# Binding the N-terminal strand of a DUF4242 protein

An arginine stands out at this site on a bacterial DUF4242 domain-containing protein. It follows a lysine-rich N-terminal strand and has acidic neighbors, so a binder meets both kinds of charge within a short distance.

Target sequence: MGDKVKKMLSRYFIERNIKDIASMDGDGRKKTSCHSNNVLFEMQQEGKHIQWEYSYIAEDKTFCFYLSDSVDLIYEHSQRSGFPVDRVCEVFDSIDPTTSGDRL

Starting minibinder, 78 residues: MSLDERAFLALARALFKNGLVIPYSEAKRVLREEIGMKSERDIRRMLFIMKRMVVRDDETGKDYYFMEKNGYFYLRQI

All structures and outcomes described here were predicted by computation, and none was measured in an experiment.

In the starting model, binder helix 3 lay over that arginine, target R11. Binder strand 2 paired with the target's N-terminal strand, with helix 1 alongside. Each mutant was compared with its parent, the best design up to that point. Target residues are always marked as such, and all others belong to the binder.

## Helix 3 and the neighboring strands

The mutant R52->Y/Y65->R altered helix 3 and strand 3. R52 had touched target M8, L9 and L67 and hydrogen-bonded to the backbone of target L9, while Y65 had rested on target Q51. The predicted effect was negative. The mutant could not be placed reliably on the target, so its contacts offered no explanation.

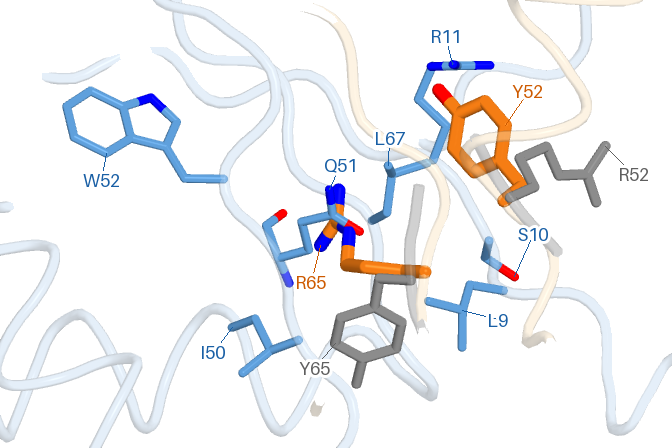
R52->Y/Y65->R laid onto the parent's pose near target L9, R11, Q51 and L67, with old side chains gray, new ones orange and target residues blue. The close-ups each come from a single predicted structure, whose polar contacts are dashed; only those that persist from model to model count as bonds in the text.

In F48->L/M53->F, helix 3 gave up a ring that had covered target R11, D93 and S94, and strand 2 a methionine that had touched target M8. The mutant underperformed in silico, and its position was uncertain. Leucine may be a poor substitute for a flat ring against arginine, though either mutation could have been responsible.

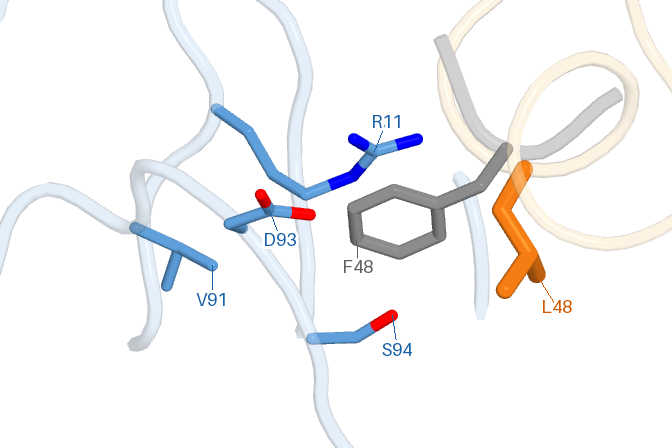
F48->L laid onto the parent's pose beside target R11, D93 and S94.

R52->D/D58->S changed the arginine over target M8, L9 and L67, along with a loop aspartate that had touched target G2 and formed a salt bridge with target K4. The pair was computed to be unfavorable. No dependable structure emerged, but a short carboxylate would plausibly suit that nonpolar patch poorly.

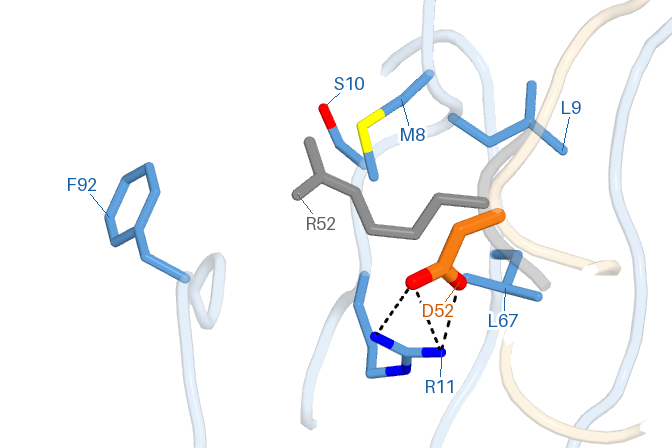
R52->D beside target M8, L9, R11 and L67.

R41->P/D63->N involved two peripheral residues: R41 in helix 3 had grazed target T98 and T99, and D63 in strand 3 had grazed target K6 and H49. The mutations were predicted to diminish binding and left the arrangement unresolved. Proline lacks a backbone amide hydrogen and may have disturbed the helix.

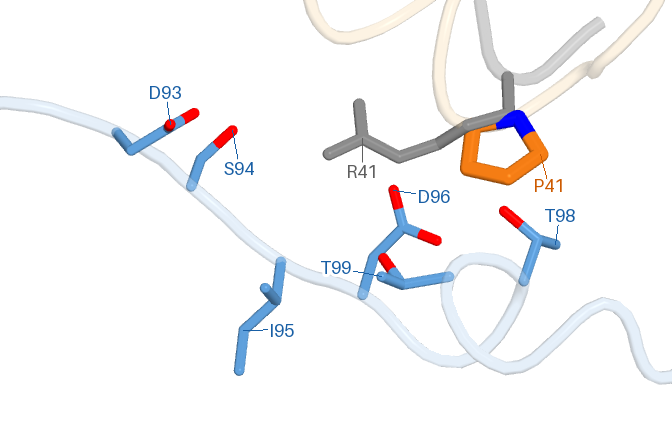
R41->P near target D96, T98 and T99.

## Around the target's N-terminal strand

D4->R/R56->E reversed two charges. D4 in helix 1 had no lasting target contact, whereas R56 in strand 2 had paired its backbone with target K4 and lain against the positive target K6. This mutant outperformed its parent in silico and replaced it. E56 kept the backbone bond, and R4 just reached target M8. Relief of repulsion beside the lysines was a likely reason, although neither mutation was tested alone.

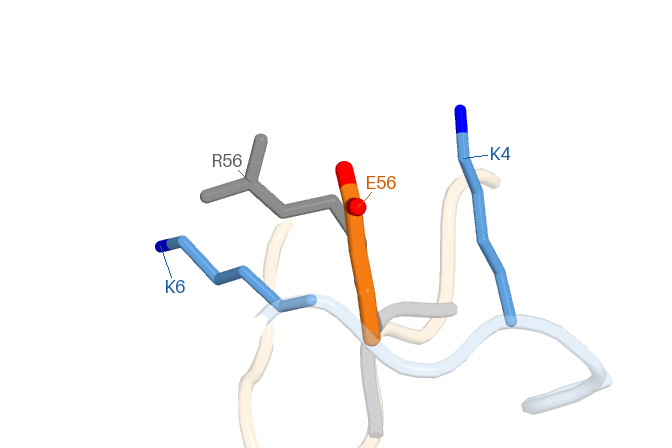
R56->E beside target K4 and K6.

R45->V/V55->W replaced a helix 3 arginine that had formed a salt bridge with target D93 and a strand 2 valine that had touched target G2. The predicted effect was strongly negative, with no trustworthy placement. Valine cannot form that bridge, and tryptophan may have been too bulky beside the paired strands.

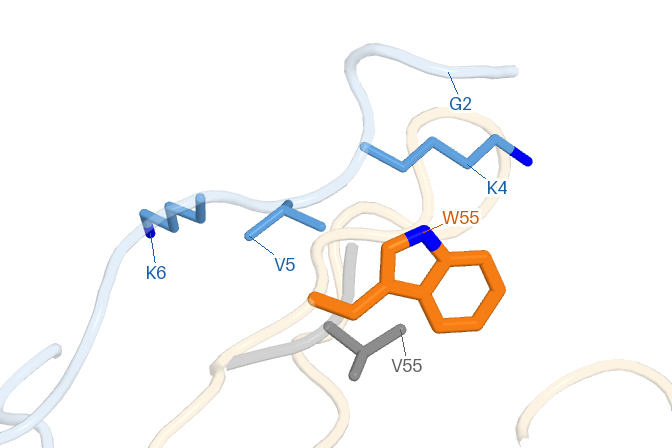
V55->W near target G2, K4, V5 and K6.

F48->L/D63->A again exchanged the ring over target R11, D93 and S94, together with an aspartate that now formed a salt bridge with target K6. It was predicted to destabilize the complex greatly, and the geometry remained uncertain. A second setback involving L48 suggested that the ring mattered, though losing the bridge may have contributed.

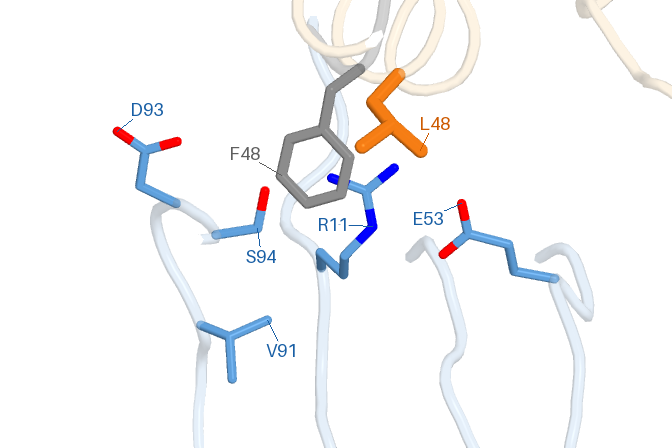
F48->L among target R11, E53, D93 and S94.

Both mutations of F8->A/F16->R lay in helix 1, where F8 had contacted target D3, K4 and V5, and F16 target M1 and G2. They were predicted to boost binding greatly and were carried forward. R16 formed a salt bridge with target D3, while A8 only brushed target V5. Nearby, R4 settled against target M8, E5 against target V5, and L9 against target K4. Removing a ring may have let the helix seat better while arginine supplied a complementary charge.

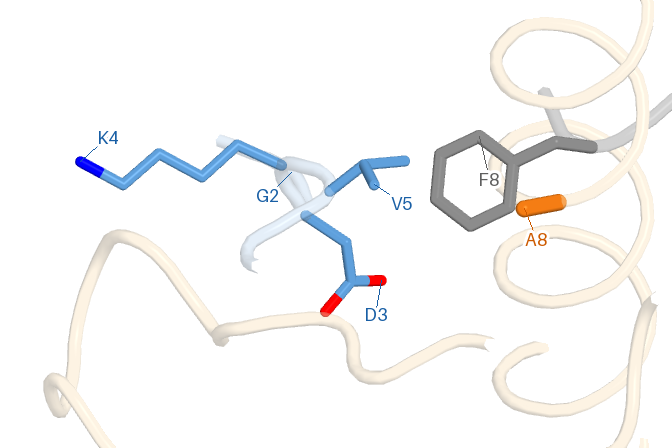
F8->A beside target D3, K4 and V5.

L9->H/R44->Y changed a helix 1 leucine lying across target D3, K4 and V5 and a helix 3 arginine hydrogen-bonded to target T98. The result was computed to be unfavorable. H9 hydrogen-bonded to target D3 but lost the broader packing, and Y44 merely skimmed target S94. The new polar contact apparently did not repay what the two positions had lost.

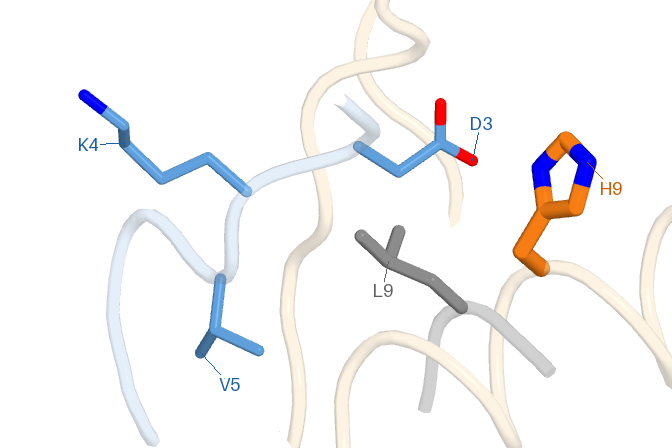
L9->H against target D3, K4 and V5.

In R45->K/E59->I, the original arginine had leaned on target D93 in a salt bridge, and the loop glutamate had lightly touched target M1. The predicted effect was neutral, and the parent was retained. K45 preserved the bridge and I59 stayed marginal, suggesting that either positive residue could serve at position 45.

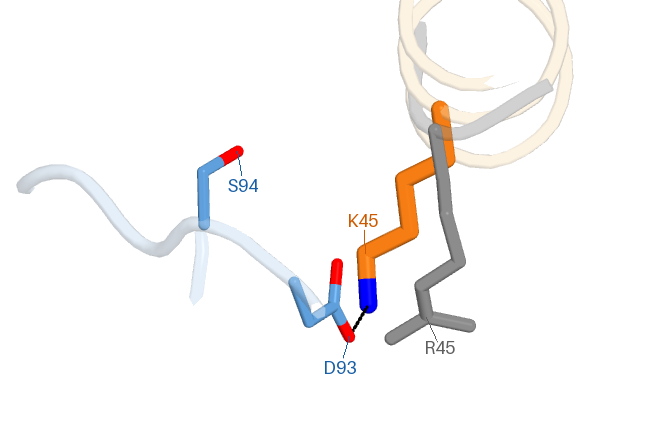
R45->K beside target D93 and S94.

## The junction of helix 3 and strand 2

R52->M/V54->Y altered both sides of this junction. R52 had contacted target M8, L9 and R11, while V54 had paired with the backbone of target K6 and K7 and touched target L9 and H49. The mutant underperformed badly in silico. Strand pairing survived and Y54 hydrogen-bonded to target Q51, but M52 lacked arginine's side-chain bond to target L9. D63 also lost its bond to target H49, and I78 its contact with target Q44, so tyrosine may have crowded its neighbors.

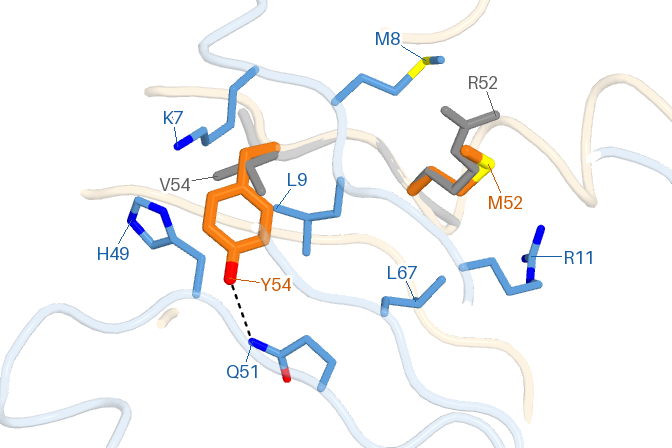
R52->M/V54->Y among target K7, M8, L9, H49 and Q51.

R52->L/D58->E replaced the same arginine and lengthened the loop residue that had touched target G2 and K4. Predicted binding was essentially unchanged, so the parent stayed. L52 kept the backbone pairing and spread over target M8, L9, S10, R11 and L67, while E58 added target D3. Position 52 thus seemed not to require a charge, perhaps because broader packing could compensate.

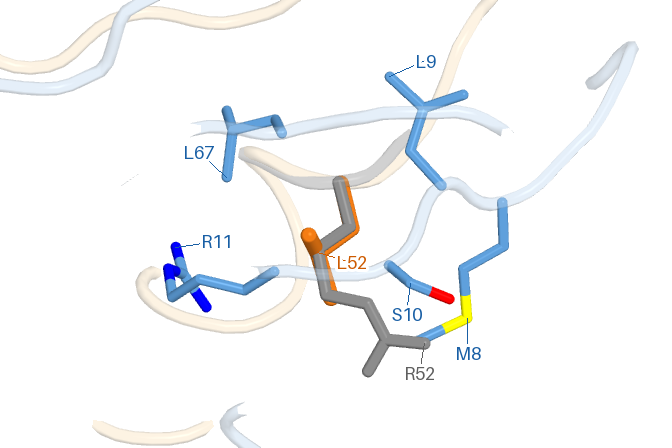
R52->L beside target M8, L9, S10, R11 and L67.

R4->P/Y65->Q exchanged the helix 1 residue resting on target M8 and the strand 3 ring resting on target Q51. The mutations were predicted to destabilize the complex. Q65 still touched target Q51, but P4 made no persistent contact. Losing the contact with target M8, or making position 65 more polar, could have accounted for the decline.

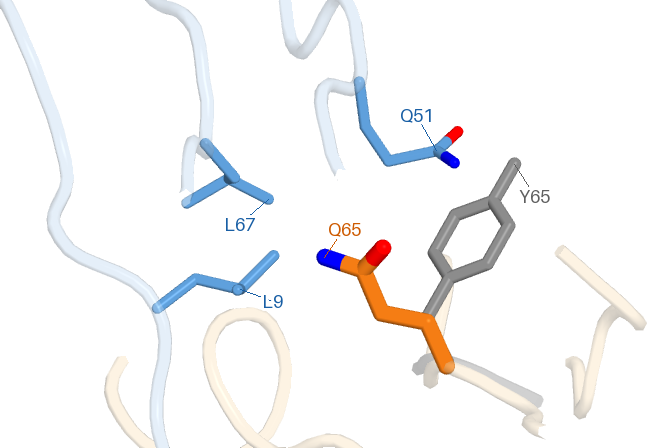
Y65->Q near target L9, Q51 and L67.

R4->W/M53->E changed two residues that had both touched target M8, with M53 also meeting target V5. This combination was computed to be highly unfavorable. W4 still reached target M8, but E53 did not, although it kept target V5 and hydrogen-bonded to the backbone of target K6. Binder L9 and V55 both lost contact with target V5. A carboxylate probably disrupted this small hydrophobic cluster.

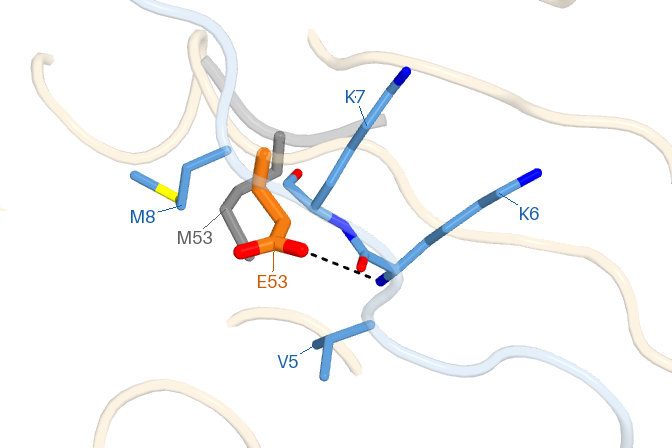
M53->E beside target V5, K6, K7 and M8.

L9->Y/R52->A enlarged the residue over target D3, K4 and V5 and shortened the one over target M8, L9 and R11. It was predicted to diminish binding sharply. Y9 retained the leucine's partners, whereas A52 kept its backbone pairing but lay against only target M8. Lost coverage at position 52 was the more visible explanation, though a cost from tyrosine could not be excluded.

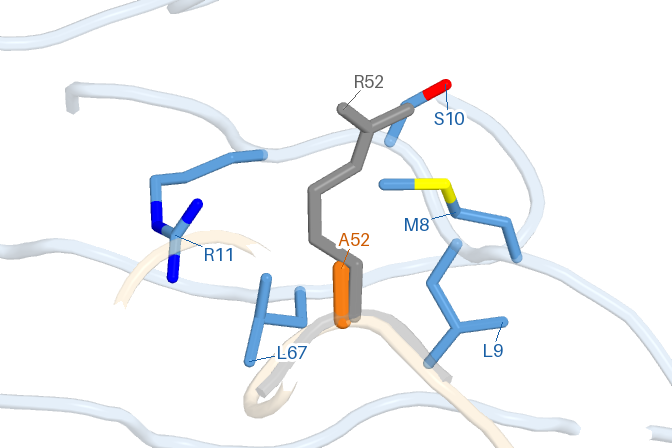
R52->A near target M8, L9, R11 and L67.

R45->Y/V54->D replaced the salt-bridge partner of target D93 and the valine nestled among target K6, K7, L9 and H49. The predicted effect was strongly negative, and no reliable complex was obtained. Despite the nearby lysines, aspartate is a poor strand former and may have been costly to bury, while tyrosine could not supply the lost positive charge.

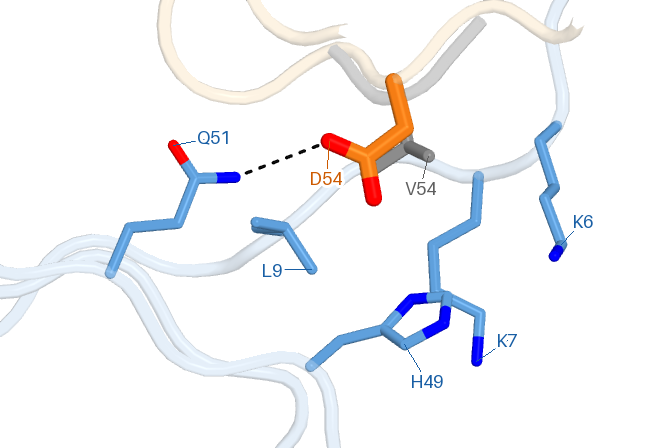
V54->D among target K6, K7, L9 and H49.

## The binder's sheet and its loops

In D58->M/Y65->I, the loop aspartate had touched target G2 and K4, and the strand 3 tyrosine target Q51. The mutant was predicted to stabilize the complex and became the parent. M58 kept the backbone bond to target G2 and added contact with target D3, while I65 reached target L9 as well as Q51. E56 gained a salt bridge with target K4, and the F66 backbone a hydrogen bond to target Q51. Better nonpolar packing was a plausible cause, but the two contributions could not be separated.

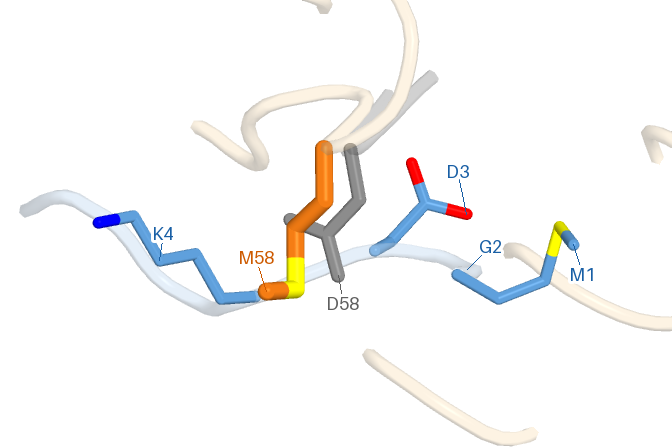
D58->M beside target M1, G2, D3 and K4.

K51->E/I78->Y reversed a helix 3 charge that had sat near target R11 while bridging to target E53, and enlarged the terminal residue touching target Q44 and H49. The mutant underperformed in silico. E51 bridged to target R11 but now faced the like charge of target E53, and Y78 kept the same partners. Trading one repulsion for another probably gained little, while R52 lost contact with target R11 and F66 its bond to target Q51.

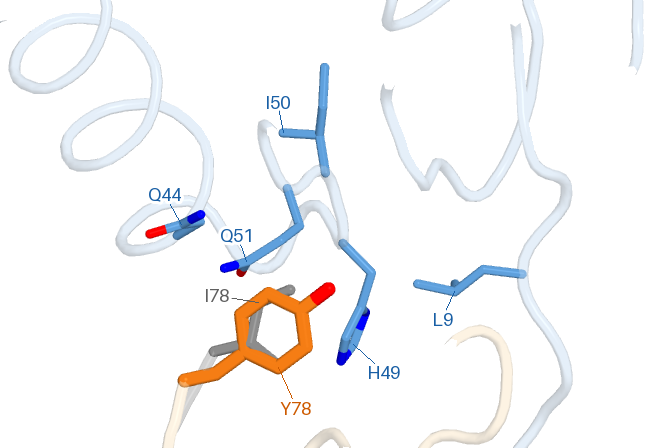
I78->Y near target Q44, H49 and Q51.

V55->R/E56->P altered strand 2, where V55 had touched target D3 and V5, and E56 had held target K4 through both a backbone bond and a salt bridge. The pair was computed to be very unfavorable. R55 stayed on target V5 and bonded to the backbone of target D3. P56 touched target K4 and K6 but made neither of the glutamate's bonds, and helix 1 also lost contacts. Proline cannot donate a backbone hydrogen bond, so interrupted strand pairing was a likely cause.

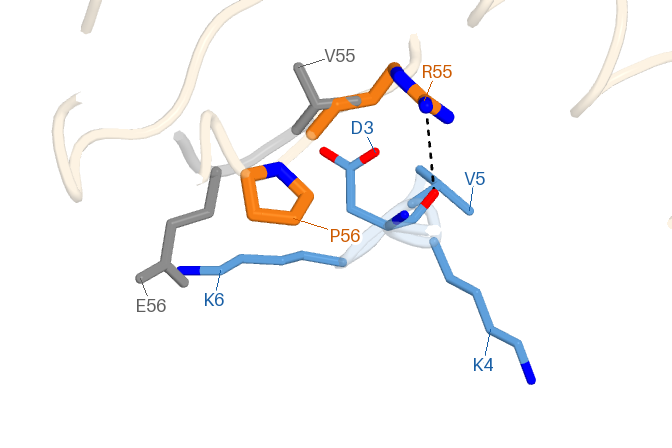
V55->R/E56->P along target D3, K4, V5 and K6.

## The whole interface

The best design overall carried D4->R/F8->A/F16->R/R56->E/D58->M/Y65->I. It far outperformed the starting design in silico, and its interface was modelled with confidence.

Final sequence: MSLRERAALALARALRKNGLVIPYSEAKRVLREEIGMKSERDIRRMLFIMKRMVVEDMETGKDYIFMEKNGYFYLRQI

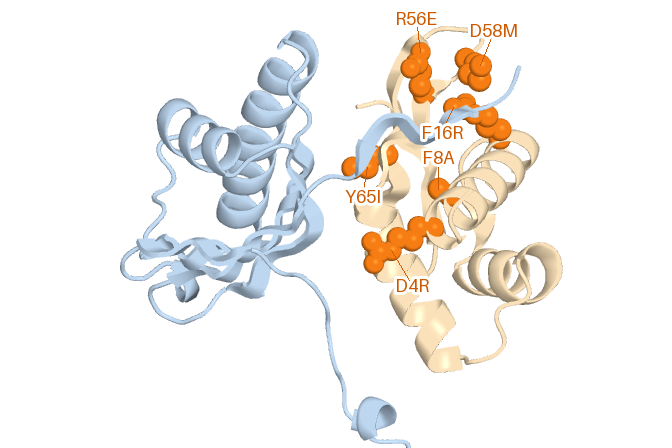
The final complex, with the target pale blue, the binder pale orange and side chains that differ from the start shown as orange spheres.

Because mutations came in pairs, the preferences of single positions remained inferences. The predictions favored a binder that followed the target's N-terminal segment, with backbone hydrogen bonds from positions 52, 54, 56 and 58. They favored a side chain at 52 large enough to cover target M8, L9 and R11, such as arginine or leucine, followed by nonpolar methionine at 53 and compact valines at 54 and 55. Glutamate at 56 suited the target's lysines, and methionine at 58 with isoleucine at 65 extended the packing.

On helix 1, the favored combination was a small residue at 8, leucine at 9 and arginines at 4 and 16, facing target M8 and D3 respectively. On helix 3, it was phenylalanine at 48 over target R11, with positive residues at 45 and 51 for target D93 and E53. The predictions argued against proline in the pairing strand or the contacting helices, acidic residues at 51 through 54, bulky replacements at 54 or 55, and trimming position 52 to alanine.